# Shaping a minibinder against a Methylobacterium esterase-domain protein

The starting design was a 66-residue minibinder that laid a helix, three strands and their loops against an SGNH hydrolase-type esterase domain-containing protein from Methylobacterium. All structures and outcomes here were computed, not measured.

Target sequence: MFLAGNSHAEIVGTALARWMPVVNGGIGGTSARGYAAQLDALVFGARAGTAVLFVGTNDILRRADPLSEATRSGFEAAAVRILDWLCAHADRVLVAAVPPLGPEAAAIRDPAAVDTYTAALRSLCEQRGRRFSCRFFDPFAGLRNGEPGLTTQAAPPDGVHLRDYDSVAAELAALMTVR

Starting binder: MIVSEDELRRIYEEYLRVKALARRLRDEDGNIVYMVRFSVNVNGRIFRVKAIFDDEDVDMEIEEYR

Co-folded model of the target and the binder:
């Protein structure tokens, strides 16, 4: 399994190793644009069986005005490049929802953008599901139990990284066995 | 961190399995090398490995994840 995207991919990839071997292609702190810019360095002398994408958390910075059309369009263009790459180099692609933020992150990241960016990823994945094996999933659904884009289960002080990635890894591993 | 001979062998076998999914880099001297990061579970111990390699040799940075 190949994990792509940001720090969520890096941390989930380590937790997922309890169930299956994992190649960690995540880049901590990366936006979708940042990750897309790195695709040309991926050699891929063989296809991946499954690739999993975690992006969006570093695209919703308040300073970037993430609900503006310009920022949303830039994110979507980068996500298209990543998804097209993954669909060409993997037999199956899984696209994760954007996780909700802890309140500590709200000074820097905009919780109001979480659902908008999640919907964009779902739509881009569904558009590819006719031709490729591309499936959207929300391993963070249990964290969405309050105000939109927020959770109480993110680890202080940054409010970005989760307290528990084992449950995310277990849900992902279960998706692999069902196919 | 102490890594047994059997654990190191299992880590190397996983490297051989995943090296095709590497990314291309340049080292400090400008030479082309490849890098793959992977995680492997060996009898309940989870290792995070960064392998830097070329056609002849591999150098592994191994750490245990808790």
């Amino acid at each position: 399994m190949f994990l792509a995207g940001n720090s969520h991919a890096e941390i989930v990839g380590t937790a997922l190793a309890r169930w299956m071997p994992v190649v960690n292609g995540g880049i901590g702190g990366t936006s979708a644009r940042g990750y897309a810019a790195q695709l040309d360095a991926l050699v891929f002398g063989a296809r991946a069986g499954t690739a999993v994408l975690f992006v969006g958390t570093n695209d919703i910075l308040r300073r970037a005005d993430p609900l503006s059309e310009a920022t949303r369009s830039g994110f979507e263009a980068a996500a298209v490049r990543i998804l097209d790459w993954l669909c060409a180099h993997a037999d199956r692609v899984l696209v994760a929802a954007v996780p909700p933020l802890g309140p500590e992150a709200a000074a820097i990241r905009d919780p109001a953008a979480v659902d908008t960016y999640t919907a964009a990823l779902r739509s881009l994945c569904e558009q590819r599901g006719r031709r490729f094996s591309c499936r959207f999933f929300d391993p963070f659904a249990g964290l969405r139990n309050g105000e939109p884009g927020l959770t109480t289960q993110a680890a202080p002080p940054d409010g970005v990284h989760l307290r528990d990635y084992d449950s995310v890894a277990a849900e992902l591993a279960a998706l692999m066995t069902v196919r | 961190m102490i890594v047994s001979e059997d654990e190191l062998r299992r880590i190397y076998e996983e490297y051989l399995r995943v090296k095709a999914l590497a990314r291309r880099l340049r080292d400090e001297d400008g030479n082309i090398v490849y890098m793959v990061r992977f995680s492997v579970n060996v009898n309940g111990r989870i290792f995070r490995v960064k392998a830097i390699f070329d056609d002849e040799d591999v150098d592994m940075e191994i750490e245990e994840y808790r």

Two runs of backbone hydrogen bonds positioned the binder. Its Ala20, Ala22 and Arg24 paired with target Gly45, Val43 and Ala41, while its Arg37 and Ser39 paired with target Asn24 and Val22. The binder's third strand rested on the target helix bearing Thr14 and Arg18. Each trial made replacements in the best binder so far, called the template.

## Around target Val43 and Arg18

Trial 1, Tyr34→Asp with Ile46→Leu, was strongly disfavored by the calculation. In the template, Tyr34 lay against target Val43 and Ile46 against target Arg18. The variant could not be placed reliably, so its contacts offered no explanation.

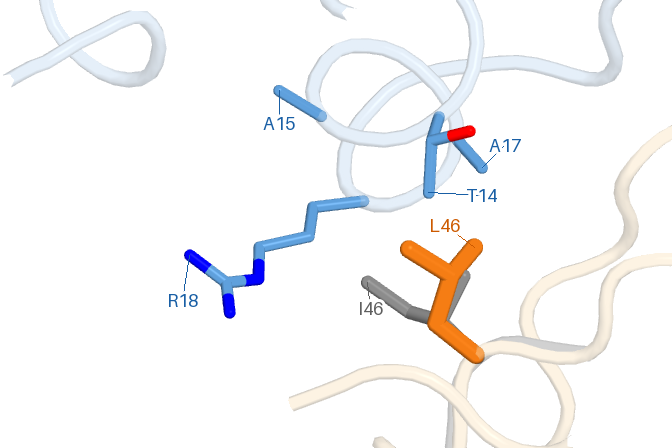
Ile46→Leu is overlaid on the template's pose near target Thr14, Ala17 and Arg18, with the old side chain gray, the new one orange and target residues blue. These views use one predicted model apiece and draw its polar contacts as dashes; the text goes by what most predictions agree on, which may be fewer bonds.

Trial 2 combined Arg24→Phe with Tyr34→His and was also heavily disfavored. No dependable binding pose emerged. Phenylalanine cannot supply the side-chain hydrogen bond that arginine gave to the backbone of target Asp40, but neither replacement could be blamed individually.

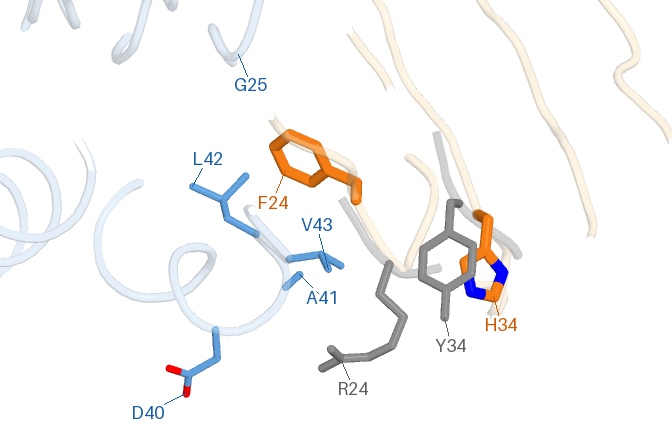
Arg24→Phe and Tyr34→His are overlaid on the template's pose beside target Asp40, Ala41 and Val43.

In trial 3, Ala22→Val and Ile46→Trp were strongly disfavored, again leaving the placement uncertain. Binder Ala22 had paired with the backbone of target Val43. Branching in that loop, or a bulky ring against target Arg18, may have been hard to accommodate.

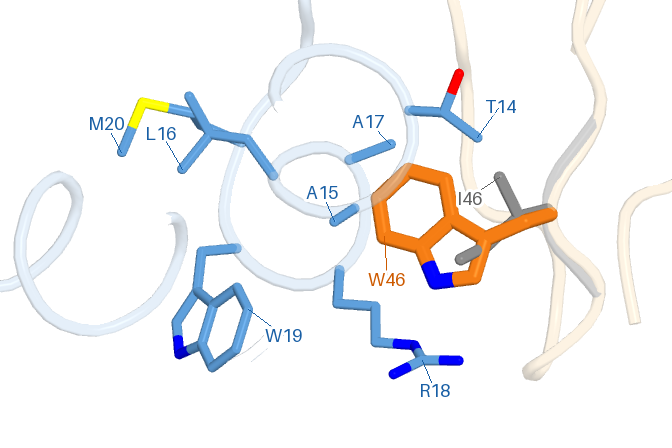
Ile46→Trp is overlaid on the template's pose alongside target residues Thr14 through Met20.

## The binder loop beside target Phe44

Trial 4 introduced Ala20→Ser and Leu21→Tyr, which the calculation favored, and both entered the template. Serine kept the backbone bond to target Gly45, nestled against it and added a backbone bond to target Phe44. Tyrosine retained leucine's contacts with target Val23 and Phe44, extended to target Ala46, Arg47 and Ala48, and hydrogen-bonded to the Arg47 backbone. A more closely fitted loop plausibly explained the gain, though the credit belonged to the pair.

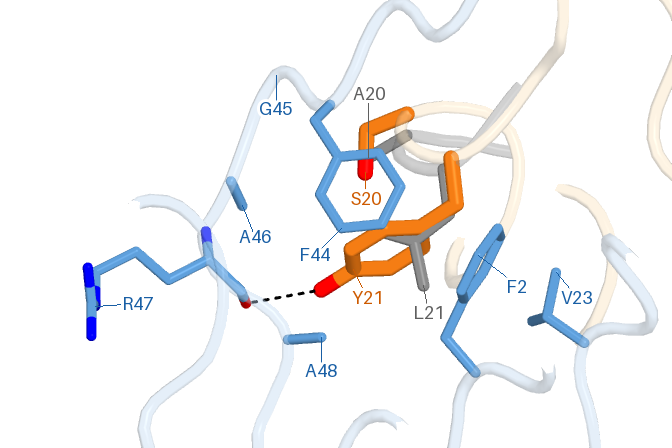
Ala20→Ser and Leu21→Tyr appear with target Val23, Phe44, Gly45 and Arg47.

## The binder's second and third strands

Trial 5, Arg37→Asn with Ile46→Met, made little difference and was not kept. Asparagine gave up the salt bridge to target Glu10 but preserved the backbone pairing with target Asn24 and leaned against it. Methionine covered target Ala17 and Arg18 as isoleucine had. The salt bridge thus seemed dispensable in this combination.

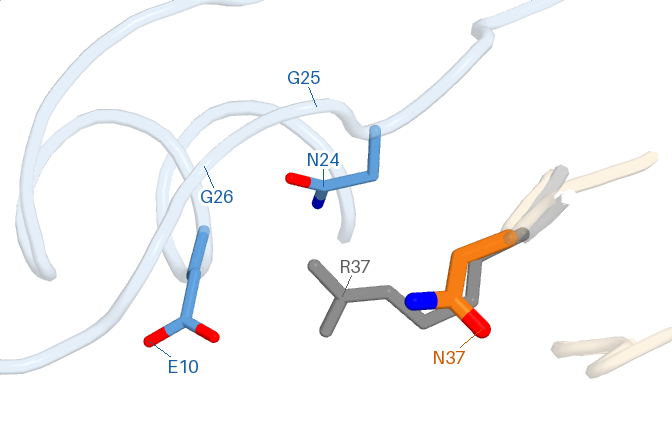
Arg37→Asn is shown with target Glu10, Asn24 and Gly26.

Trial 6 made the single replacement Arg48→Gln, which was favored and carried forward. Both side chains rested on target Thr14, so the contacts did not explain the improvement. A shorter, uncharged polar group may simply have suited that helix surface better.

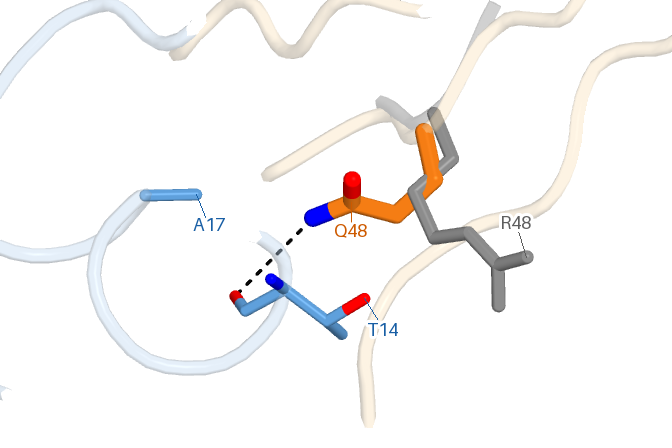
Arg48→Gln is shown beside target Thr14 and Ala17.

Trial 7 paired Arg37→Leu with Phe38→Gln, and the calculation strongly disfavored it, finding no trustworthy pose. Leucine could not bridge to target Glu10, but neither had the tolerated asparagine. Binder Phe38 had only grazed target Val22 and Val23, so its ring may have mattered more to the binder's own fold, a possibility this pair could not settle.

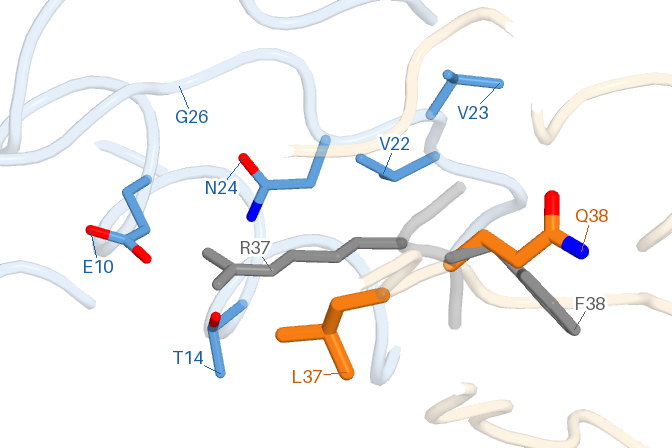
Arg37→Leu and Phe38→Gln appear with target Glu10, Val22, Val23 and Asn24.

In trial 8, Glu14→Arg and Tyr34→Gln were neither favored nor disfavored, and the template stood. Binder position 14 only brushed target Pro21 with either charge. Glutamine lost most of tyrosine's contact with target Val43, while binder Tyr21 gained contact with target Phe2 and binder Phe38 with target Val23. A ring at binder position 34 did not appear essential.

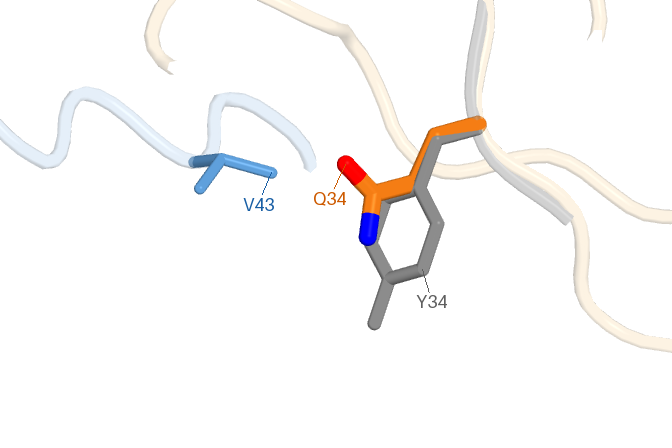
Tyr34→Gln is shown next to target Val43.

## The binder's first strand and helix

Trial 9, Arg23→Met with Arg24→Leu, was disfavored by a wide margin. Methionine still met target Ala41 and Leu42 but no longer reached target Ile27. Leucine kept the backbone pairing with target Ala41 and touched target Val43, yet lost the hydrogen bond to target Asp40. Nonpolar side chains apparently could not stand in for this pair of long, polar-tipped arginines.

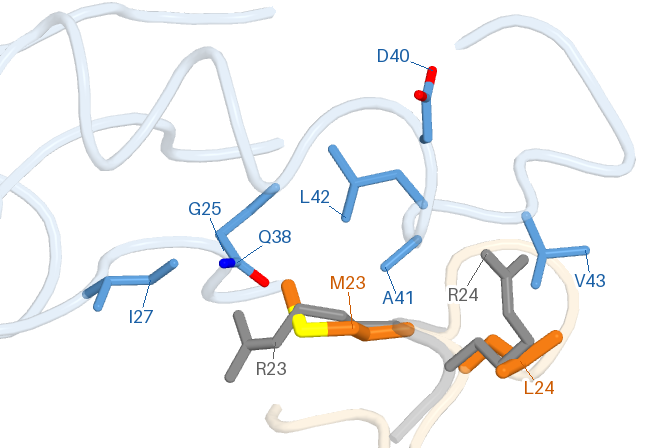
Arg23→Met and Arg24→Leu appear among target Ile27, Asp40, Ala41, Leu42 and Val43.

Trial 10 brought Glu14→Ile and Met35→Arg, a pair that was favored and joined the template. Isoleucine settled onto target Pro21, which glutamate had scarcely reached, while binder position 35 made no lasting target contact before or after. Elsewhere, binder Asn41 gained a hydrogen bond to the backbone of target Arg18, binder Gln48 gained one to target Thr14, and binder Tyr21 traded target Ala46 for Phe2. Binder Ile46 lost touch with target Ala17. A nonpolar side chain against the proline ring was a reasonable source of the gain, although an indirect effect of the new arginine remained possible.

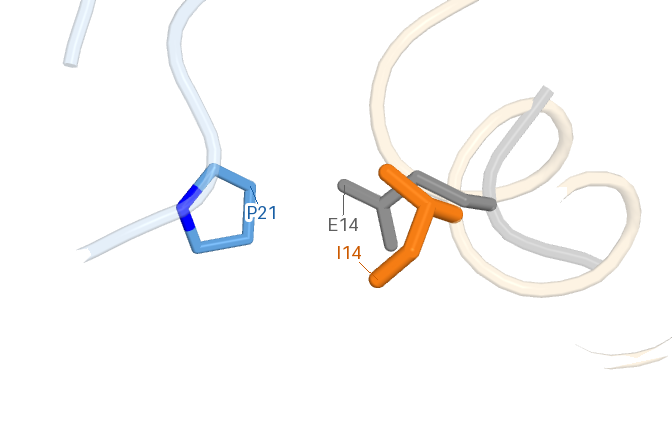
Glu14→Ile is shown beside target Pro21.

## Along the target stretch from Gln38 to Ala48

In trial 11, Tyr21→Met with Ala22→Trp was strongly disfavored. The variant had no reliable placement. Tyrosine had spanned target Phe2, Val23, Phe44, Arg47 and Ala48, and alanine had paired with target Val43. Tryptophan may have crowded that backbone pairing, though its effect was not isolated.

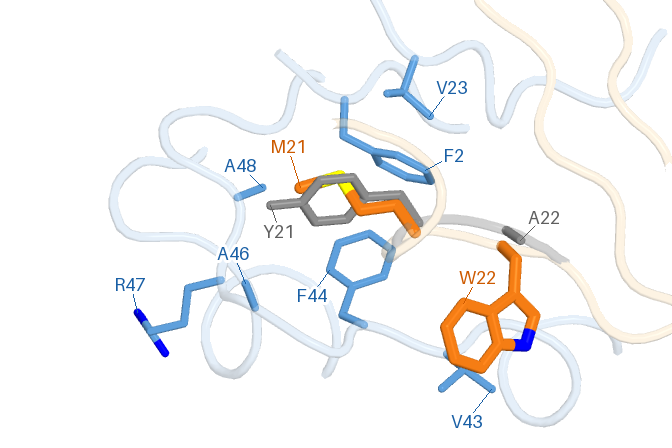
Tyr21→Met and Ala22→Trp appear with target Phe2, Val23, Val43, Phe44 and Arg47.

Trial 12, Arg24→Gln with Phe38→Tyr, came out about level with the template and was not adopted. Glutamine lost the bond to target Asp40, kept the backbone pairing with target Ala41 and added contact with target Val43. Tyrosine, like phenylalanine, only skimmed the target strand. The Asp40 bond therefore looked an unlikely sole cause of the losses in trials 2 and 9.

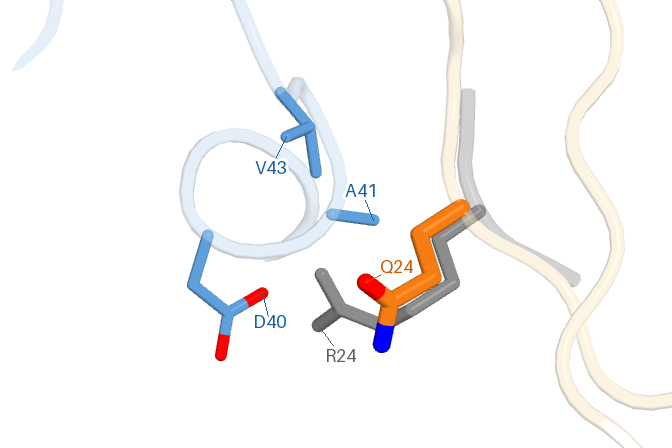
Arg24→Gln is shown with target Asp40, Ala41 and Val43.

Trial 13, the reversion Tyr21→Leu, was essentially neutral, and tyrosine stayed in the template. Leucine covered target Val23, Phe44 and Ala48 but gave up target Phe2 and Arg47, including the hydrogen bond. Binder Ser20 also lost its bond to target Phe44. The shared hydrophobic contact seemed sufficient here, a caution against crediting trial 4 to tyrosine just because it touched more.

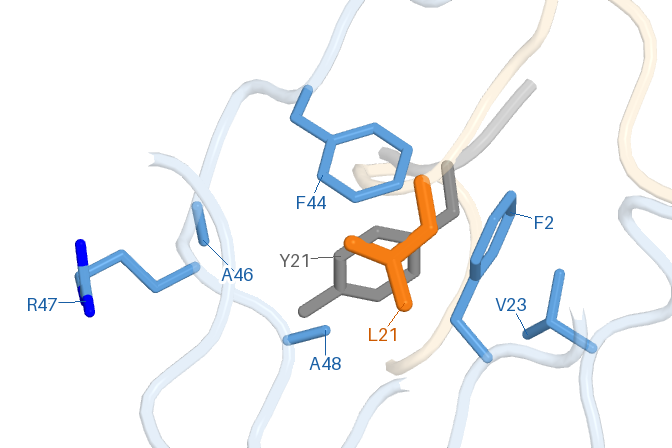
Tyr21→Leu appears with target Phe2, Val23, Phe44, Arg47 and Ala48.

Trial 14 combined Ala22→Leu and Gln48→Thr, which the calculation disfavored. Leucine kept the backbone bond to target Val43 and added side-chain contact there, but binder Ser20 and Tyr21 lost some of their hold on the target. Threonine still hydrogen-bonded to target Thr14 without lying against it as glutamine had. Either a disturbed loop or the reduced helix contact could have been responsible.

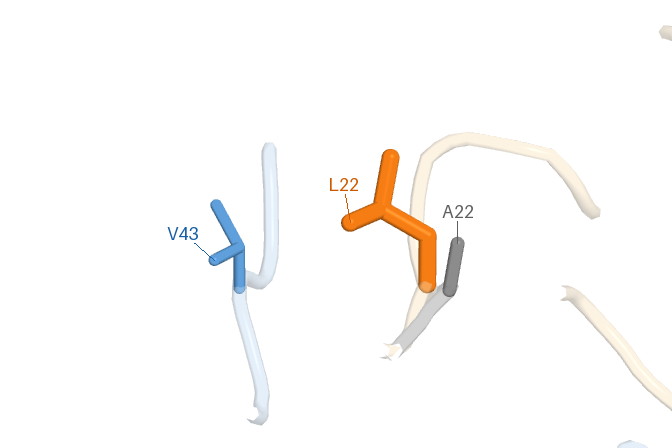
Ala22→Leu is shown against target Val43.

In trial 15, Arg23→Leu alone was strongly disfavored. Leucine retained target Ala41 and Leu42 but lost the contact with target Ile27 and the hydrogen bond to the backbone of target Gln38. Binder Asn41 also lost its bond to target Arg18. Arginine's reach and hydrogen-bonding tip probably mattered here, consistent with methionine's failure to reach target Ile27 in trial 9.

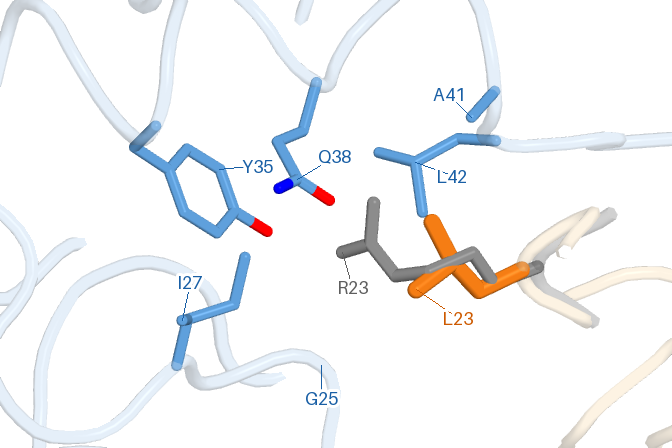
Arg23→Leu appears among target Ile27, Gln38, Ala41 and Leu42.

## The interface as a whole

The best design was the template from trial 10, carrying Glu14→Ile, Ala20→Ser, Leu21→Tyr, Met35→Arg and Arg48→Gln. The calculation strongly favored it over the start, and its interface was predicted with confidence.

Final binder: MIVSEDELRRIYEIYLRVKSYARRLRDEDGNIVYRVRFSVNVNGRIFQVKAIFDDEDVDMEIEEYR

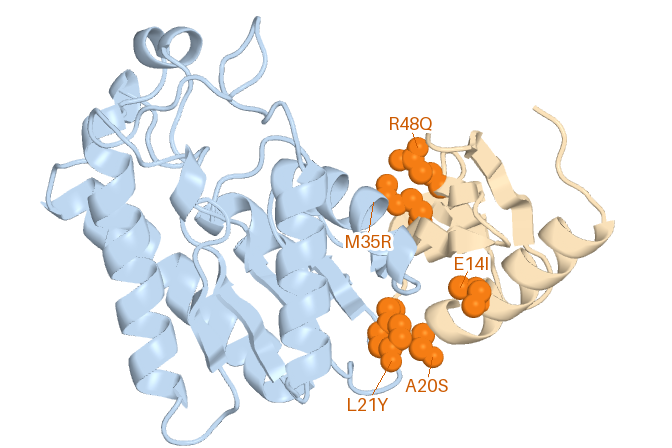
The final complex is shown with the target pale blue, the binder pale orange and side chains that differ from the start as orange spheres.

The predictions favored a binder that kept both runs of backbone pairing, along target Ala41 to Gly45 and target Val22 to Asn24. The clearest side-chain preferences were arginine at binder position 23, reaching target Ile27 and Gln38, and glutamine over arginine at binder position 48, against target Thr14. Binder position 21 accepted tyrosine or leucine over target Val23 and Phe44. Serine at binder position 20 and a nonpolar isoleucine facing target Pro21 each belonged to a favored pair.

Polar amides were tolerated at binder positions 24, 34 and 37. The predictions argued most directly against shortening binder Arg23 to a nonpolar residue. They also suggested keeping binder Ala22 small, since every variant that enlarged it was disfavored, though always alongside another replacement.